The surface covered by this nanobody lies on a glyoxalase from Bacteroidota, where several strands and their adjoining loops meet nearby helices. It is chemically mixed, with aromatic side chains beside a lysine, acidic groups and accessible backbone.

Target sequence: MIQPGKSIRTFIGAKNFEESCRFYETLEFQLNHHGKGFAYVSISPEIGFYLQDYYVKSWCENSMVFLEVEDLEAYLEKIISLDLPEKFPGVKVSPIRKDTWGNEFFIHDPAGVLWHIGQFTP

Starting nanobody: QVQLQESGGGSVQAGGSLRLSCVASGSTDNIYDMDWYRQAPGKQRELVAGINKNGRTDYGDFVKGRFTISRDNAKNTVYLQMDSLKPEDTAVYYCAAGERPGGIFPPKYWGHGTQVTVSS

Here is the predicted structure of the unmutated complex.
Amino acid sequence: MIQPGKSIRTFIGAKNFEESCRFYETLEFQLNHHGKGFAYVSISPEIGFYLQDYYVKSWCENSMVFLEVEDLEAYLEKIISLDLPEKFPGVKVSPIRKDTWGNEFFIHDPAGVLWHIGQFTP
Amino acid sequence: QVQLQESGGGSVQAGGSLRLSCVASGSTDNIYDMDWYRQAPGKQRELVAGINKNGRTDYGDFVKGRFTISRDNAKNTVYLQMDSLKPEDTAVYYCAAGERPGGIFPPKYWGHGTQVTVSS
């Protein structure tokens, strides 16, 4: 029997590392810097990813992440209040899209990484 | 394979300066981090300074402000400028390199080391 995994973490590249750090800090994620342009970004105590000062355009633009949240409308309201597209050139925030499986909206980070923020239908 | 060759070590009086160099050769296209470590007799090897491919740096607490790391990607070379040297800086200095962004991963490649000796 293959041992169950303990965690899974993606590596997200940064076109401008300082800008990406500020972006994720603005989303209220906790950055834990390891030096040399490398950070662990904690979304919650059990969930996080690695942010790195390493950029390949096609990797970033083809990368997608799905973040499930408890209250999607409240989450979007907060995100809109942060005014991310004005603070970060290239960042986009969509309205909520409804589907049979659930609801979501999208955020493109400064490097072009696509974040789905969503809630599944019960 | 990657080979790392240090140079520039030697003896100097306290308060003096040295400049170390490390040239990487072989399969260098994937090298991302280049670092300097040191080891004094009876002590564990410790990070002195590191630099990634984009020039972002990190320094050991004991050397911040006195040493400066720099990198020439075209020459696959990393430098360590060591100023205001103290007898406590006496150690073998090792060049190290990794193929991925550092942070949580140890270096994959190591040089043979160069001796730095600082006299009172």
């Amino acid at each position: 029997m293959i041992q169950p995994g303990k965690s899974i973490r993606t590596f997200i590249g940064a076109k401008n590392f300082e800008e990406s750090c500020r972006f994720y800090e603005t989303l209220e994620f906790q950055l834990n810097h390891h030096g040399k342009g490398f950070a662990y970004v904690s979304i919650s105590p059990e969930i996080g990813f690695y942010l790195q000062d390493y950029y390949v355009k096609s990797w970033c633009e083809n990368s997608m992440v799905f973040l499930e949240v408890e209250d999607l409308e409240a989450y979007l309201e907060k995100i809109i209040s942060l005014d991310l597209p004005e603070k970060f050139p290239g960042v986009k925030v969509s309205p909520i899209r409804k589907d049979t499986w659930g609801n979501e909206f999208f955020i493109h980070d400064p490097a072009g990484v696509l974040w789905h923020i969503g809630q599944f239908t019960p | 394979q990657v080979q790392l060759q240090e140079s520039g070590g030697g003896s100097v009086q306290a308060g003096g300066s040295l400049r170390l160099s490390c040239v990487a050769s072989g399969s260098t296209d994937n090298i991302y981090d280049m670092d300097w470590y040191r080891q004094a007799p009876g002590k564990q090897r410790e990070l002195v300074a590191g630099i990634n491919k984009n020039g972002r740096t990190d320094y050991g607490d004991f050397v911040k402000g006195r040493f400066t790391i720099s990198r020439d990607n075209a020459k696959n070379t990393v430098y360590l400028q060591m100023d205001s040297l103290k007898p406590e800086d006496t150690a073998v200095y090792y060049c190290a390199a990794g193929e991925r962004p550092g942070g949580i991963f140890p270096p994959k490649y190591w040089g043979h080391g160069t001796q730095v000796t600082v006299s009172s």

All structures and outcomes here are computed, with each effect inferred by comparing modelled interfaces rather than by measurement. Numbering runs sequentially along each chain and follows no antibody scheme.

At the start, the binder's CDR1 and CDR2 loops supply mostly polar contacts around target K36 and D53, while CDR3 lies against aromatic residues, including target F11, F38 and Y54. Each step makes substitutions in the parent sequence, the best binder up to that point.

## Step 1: Positions 54, 101, 102 and 105

The predicted effect of N54→S + P101→Y + G102→S + F105→Y on binding is detrimental. In the parent, N54 hydrogen-bonds to target D53, P101 rests against target Q52 and Y54, G102 grazes target F38, and F105 meets target F11. The variant has no reliable placement on the target. Serine may be too short at 54, or the larger CDR3 residues may fit poorly. The parent stays.

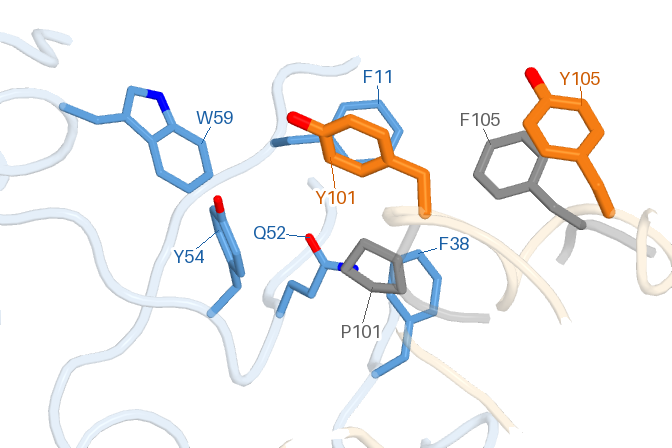
P101→Y and F105→Y near target F11, F38, Q52 and Y54, with old side chains gray, new ones orange and target residues blue. Throughout, dashed lines are the polar contacts of just the one model drawn; some don't hold up in repeat predictions, and the text doesn't count them.

## Step 2: Positions 35, 56, 104 and 105

If you make D35→R + R56→H + I104→V + F105→G, predicted binding goes down. Binder D35 forms a salt bridge with target K36, and R56 pairs with target E18 and D53. The substitutions put a positive charge beside the lysine, largely remove the one facing the acids, and shrink the side chains that cover the target's aromatic patch. Any of these could explain why no dependable pose emerges. The parent is kept.

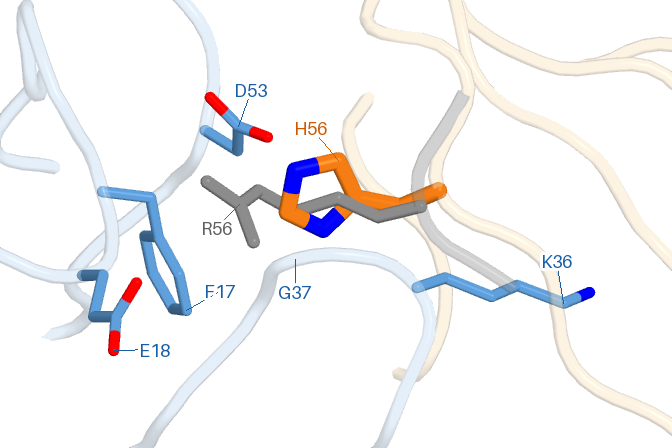
R56→H with target F17, E18, K36 and D53.

## Step 3: Positions 51 and 100

When it comes to I51→V + R100→L, predicted binding gets better. Binder residue 51 only brushes target K36 in either form. R100 has no consistent partner in this parent, whereas leucine settles against target Y54. Nonpolar contact with that ring is a plausible source of the gain, although the valine may contribute. Both substitutions are carried forward.

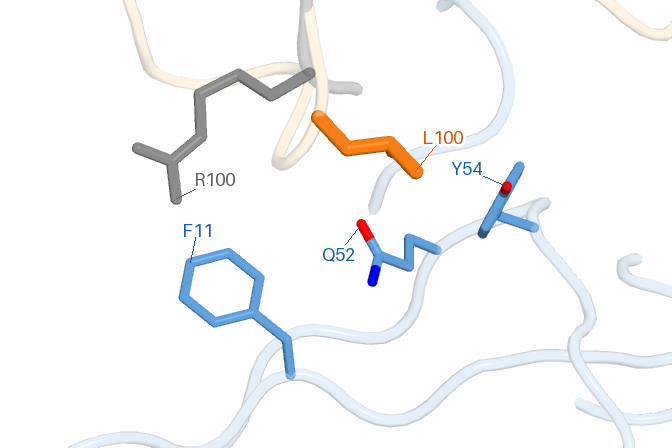
R100→L with target F11, Q52 and Y54.

## Step 4: Positions 100, 103, 104 and 106

The computed effect of L100→R + G103→Y + I104→P + P106→A is strongly favorable. The restored arginine keeps leucine's contact with target Y54 and now hydrogen-bonds to the backbone of target K36, G37 and D53. Y103 lies against target F38, which glycine only skimmed. P104 retains F38, gives up isoleucine's contacts with target F11 and Y50, and adds a backbone hydrogen bond to target K36. Position 106 remains without a regular partner.

Elsewhere, binder T57 bonds backbone to backbone with target K36, P101 reaches target W59, and F105 meets target H34. Binder D33 loses its salt bridge to K36, and N54 its bond to the D53 backbone. Since arginine was idle at the start, the altered loop probably positions it differently. The whole set enters the parent sequence.

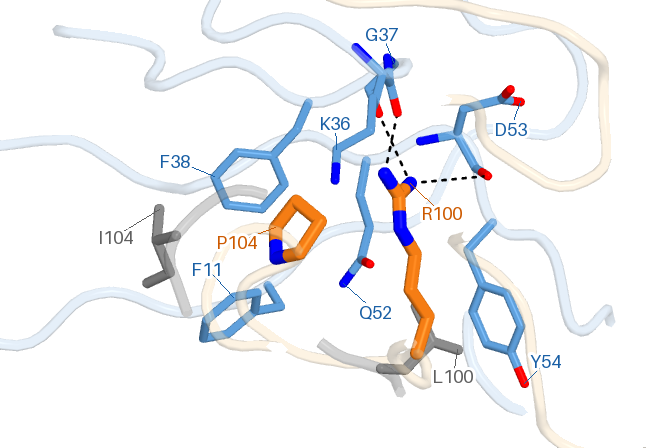
L100→R and I104→P with target K36, G37, F38, D53 and Y54.

## Step 5: Positions 32 and 103

With Y32→F + Y103→F, modelled binding goes down. Each substitution removes a hydroxyl. F32 stays against target Y54 but loses the hydrogen bond to the target D53 backbone, while F103 extends its contact from target F38 to F11 and Y50. Binder R100 also loses its bond to D53, and F105 leaves target K36. Broader aromatic contact evidently does not compensate, though the cost cannot be assigned to either position. The parent stands.

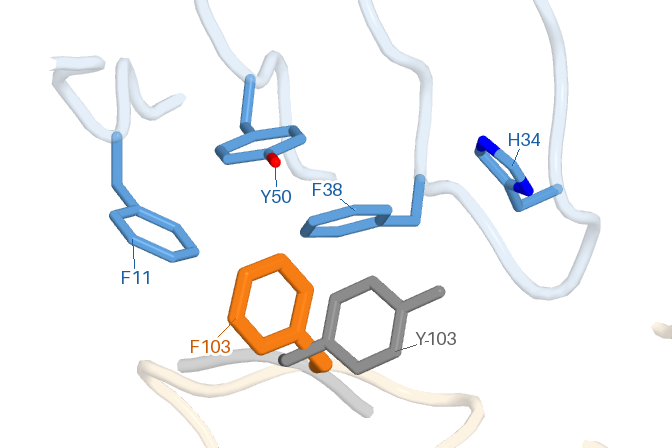
Y103→F with target F11, H34, F38 and Y50.

## Step 6: Positions 51 and 100

For V51→I + R100→M, predicted binding gets much worse. Residue 51 remains marginal to target K36. Methionine has no guanidinium group to donate hydrogen bonds to the target backbone, and it holds none of arginine's contacts. Binder P101 leaves target W59, and P104 and F105 lose their links to target K36, although D33 regains its salt bridge. The pattern suggests that arginine now anchors the loop. Neither substitution is kept.

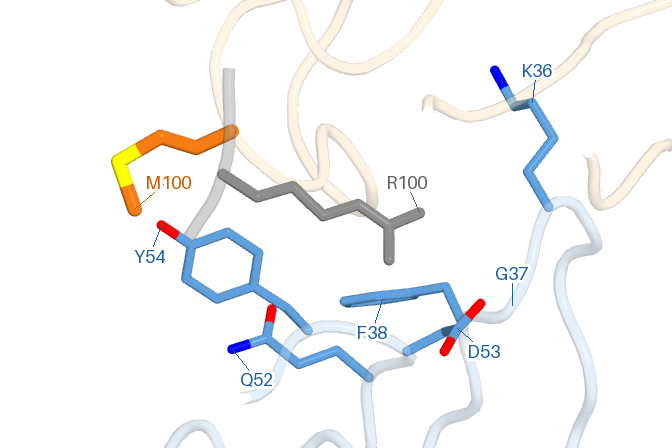
R100→M with target K36, G37, D53 and Y54.

## Step 7: Positions 51 and 104

The predicted effect of V51→I + P104→I is strongly detrimental. Isoleucine at 104 touches target H34, K36 and F38, but proline's backbone hydrogen bond to K36 disappears. Binder R100 loses target D53, and F105 loses K36. Proline restricts backbone rotation and may hold CDR3 in a suitable shape. Residue 51 is as peripheral as before, but its effect is not separated. The parent is unchanged.

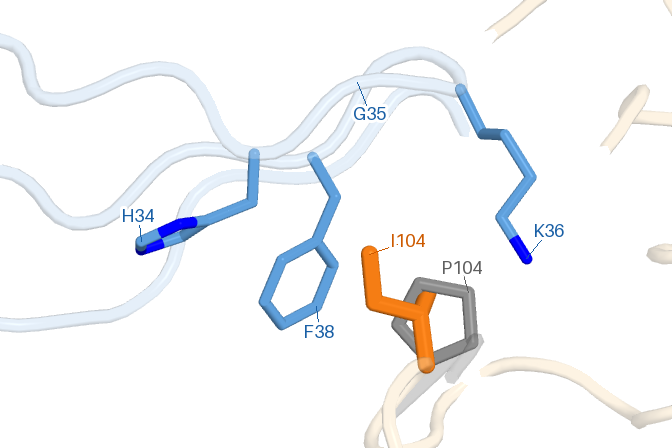
P104→I with target H34, G35, K36 and F38.

## Step 8: Positions 32 and 105

If you make Y32→L + F105→M, expected binding goes down sharply. Leucine keeps target Y54 but drops the bond to target D53. F105 lies across target H34, K36 and F38, where the flexible methionine finds no lasting contact. Binder R100 loses all its bonds to the target backbone, suggesting that the phenyl ring helps brace CDR3. New contacts from binder D33 and D58 to K36, and from Y103 to H34, do not make up the difference. The parent remains.

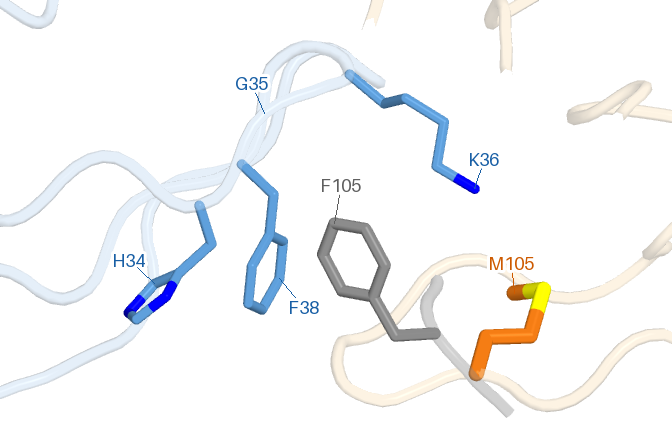
F105→M with target H34, G35, K36 and F38.

## Step 9: Positions 32 and 57

When it comes to Y32→E + T57→S, predicted binding stays about where it was. Glutamate still rests on target Y54, but both binder residue 32 and R100 lose their bonds to the target D53 backbone. S57 only skirts target G35 and K36, without threonine's backbone hydrogen bond. These interactions appear dispensable, unless opposing effects cancel. The parent is retained.

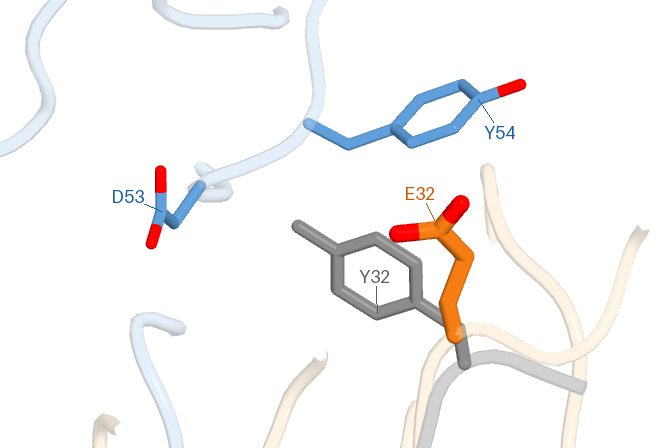
Y32→E with target D53 and Y54.

## Step 10: Positions 100 and 102

The modelled effect of R100→K + G102→S is detrimental. Lysine preserves the charge yet keeps none of arginine's contacts, so the flat guanidinium group, with its spread of hydrogen-bond donors, probably matters more than charge alone. Serine, like glycine, only grazes target F38. Binder P101 loses target W59 and P104 its bond to target K36, while D33 gains K36 and Y103 gains target H34. The variant is set aside.

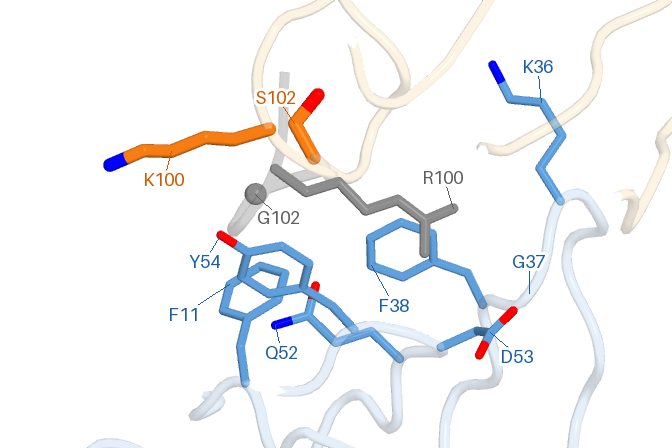
R100→K and G102→S with target K36, G37, F38, D53 and Y54.

## Step 11: Positions 51, 54, 56 and 102

With V51→L + N54→S + R56→F + G102→A, predicted binding goes down steeply. Binder residues 51 and 102 sit at the margin of the interface, but N54 bonds to target D53, and R56 lies along target F17, K36 and G37 while pairing with E18 and D53. Phenylalanine offers those acids no countercharge, a likely reason that the variant cannot be placed with confidence. The parent stays.

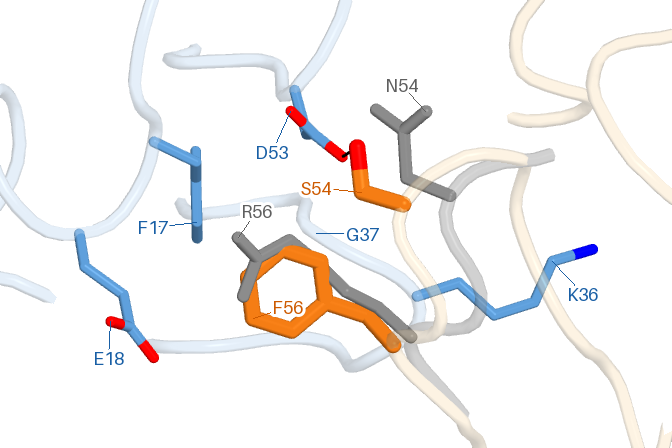
R56→F and N54→S with target F17, E18, K36 and D53.

## Step 12: Positions 52 and 56

For N52→E + R56→K, computed binding gets much worse. Binder N52 hydrogen-bonds to the target K36 backbone and to target D53. Glutamate lacks its amide donor and brings negative charge toward that aspartate. Lysine stays positive but may span target E18 and D53 less well than arginine. No trustworthy pose is available to distinguish these explanations, and the parent is kept.

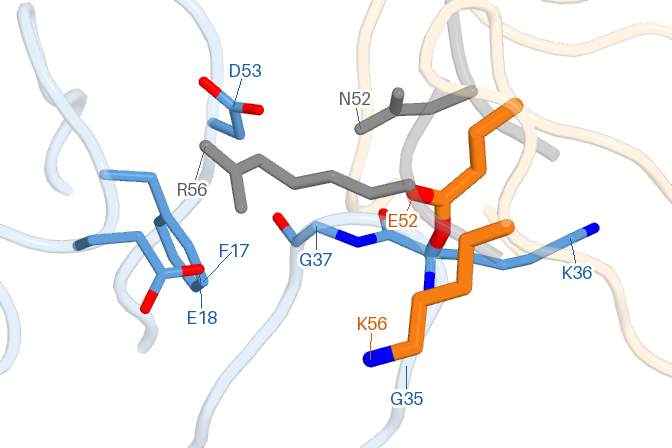
R56→K and N52→E with target E18, K36 and D53.

## Step 13: Positions 54 and 56

The predicted effect of N54→D + R56→Y is strongly detrimental. Aspartate replaces a hydrogen-bond partner of target D53 with a like charge, and tyrosine cannot form arginine's salt bridges to target E18 and D53. The modelled placement is again uncertain, consistent with an acidic patch that needs donors and a positive charge. Neither substitution is adopted.

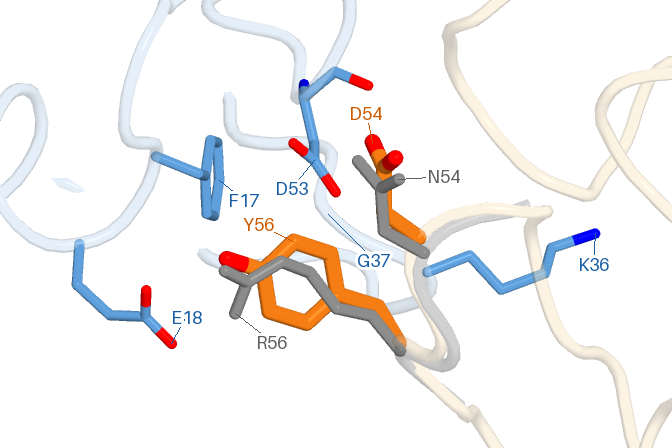
R56→Y and N54→D with target F17, E18 and D53, the two designs superimposed.

## Step 14: Positions 32 and 58

If you make Y32→S + D58→V, predicted binding goes up. Serine gives up the bond to target D53 and retains only a glancing contact with target Y54. Valine keeps aspartate's contact with target G35 and adds K36, whose hydrocarbon stem suits a nonpolar neighbor. Binder D33 recovers its salt bridge to K36, while R100 loses its bond to D53. Closer enclosure of the lysine may explain the gain. Both substitutions join the parent sequence.

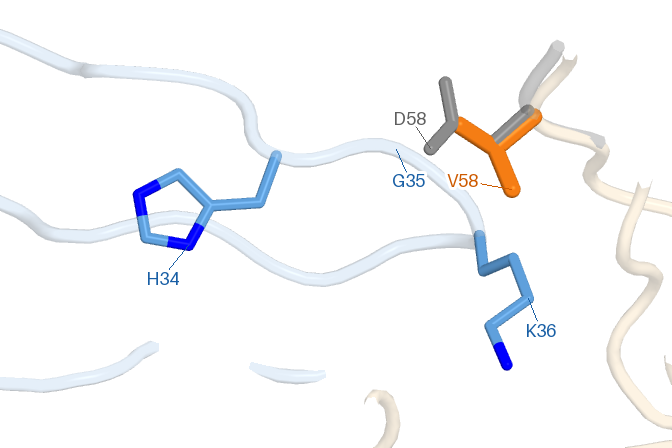
D58→V with target H34, G35 and K36.

## Step 15: Positions 33, 100, 101 and 103

When it comes to D33→S + R100→N + P101→N + Y103→L, predicted binding gets much worse. The binder adopts a different pose. Gone are D33's salt bridge to target K36, R100's bonds to the target backbone, P101's contacts with target Y54 and W59, and Y103's with target F38. Of the new residues, only N100 even brushes the target, at R9. Too many supports seem to be removed at once, and the parent stands.

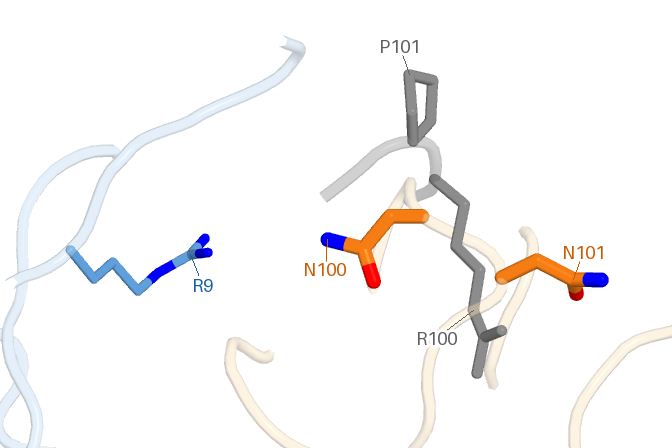
R100→N and P101→N with target R9, the two designs superimposed.

## Step 16: Positions 102 and 105

The computed effect of G102→V + F105→W is strongly detrimental. In this parent, G102 makes a backbone hydrogen bond to target Q52, which valine trades for faint contact with target F11 and F38. Tryptophan keeps target H34 but shifts from G35 and K36 to F38. Binder R100 loses its bonds to target K36 and G37, and P101 leaves target W59. Added bulk at either position may displace the loop. The parent is retained.

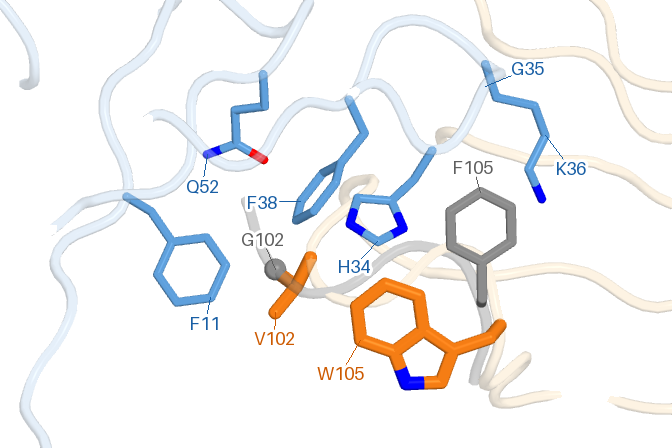
F105→W and G102→V with target H34, K36, F38 and Q52.

## Step 17: Positions 33 and 104

With D33→E + P104→K, expected binding goes down sharply. Both original residues engage target K36, D33 through a salt bridge and P104 through its backbone. Glutamate lengthens the acid, while lysine removes proline's constraint, replaces a ring lying on target F38 and brings like charge near K36. The variant has no well-defined pose, so these causes remain tentative. The parent stays.

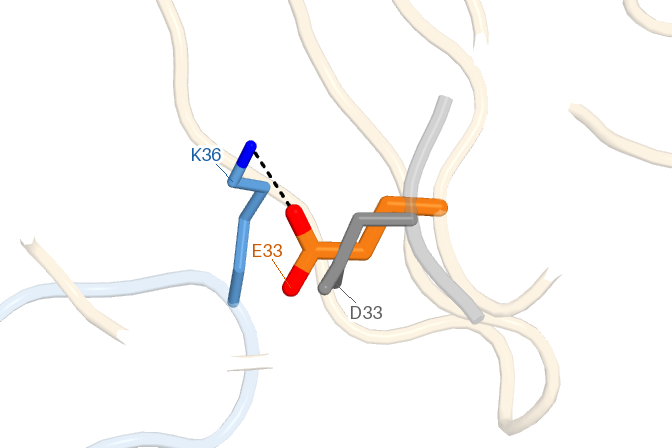
D33→E with target K36.

## What the predictions favor

The best design is the one from step 14. It differs from the start by Y32→S + I51→V + D58→V + G103→Y + I104→P + P106→A, and is predicted to bind far better, with a confidently modelled interface.

Final nanobody: QVQLQESGGGSVQAGGSLRLSCVASGSTDNISDMDWYRQAPGKQRELVAGVNKNGRTVYGDFVKGRFTISRDNAKNTVYLQMDSLKPEDTAVYYCAAGERPGYPFAPKYWGHGTQVTVSS

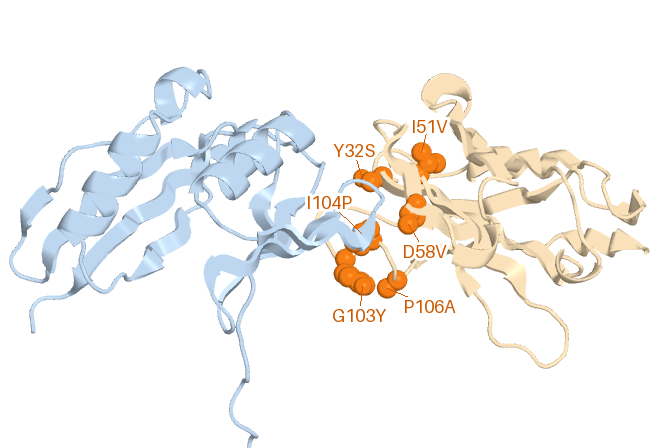
The final complex, with the target pale blue, the binder pale orange and the side chains that differ from the start as orange spheres.

Because substitutions always come in groups, the preferences at individual positions are inferences. The predictions favor surrounding target K36, with binder D33 and D35 for its charge, V58 and F105 for nonpolar contact, and hydrogen bonds from N52, T57, R100 and P104. The target's acidic patch calls for arginine at binder position 56, pairing with E18 and D53, and for neutral amides at 52 and 54.

In CDR3, the favored arrangement combines glycine at 102, tyrosine at 103, proline at 104 and phenylalanine at 105. It covers target H34 and F38 and lets P101 meet target Y54 and W59. Arginine at 100 appears valuable within this arrangement, where it reaches the backbone of target K36 and G37. Binder position 32 needs neither a ring nor a bond to target D53.

The predictions argue against placing acids beside target D53 or bases beside target K36, enlarging binder G102, and resizing F105. Lysine is no safe stand-in for either arginine, and extra hydrophobic contact is a poor trade when it comes at the expense of CDR3's hydrogen bonds around target K36.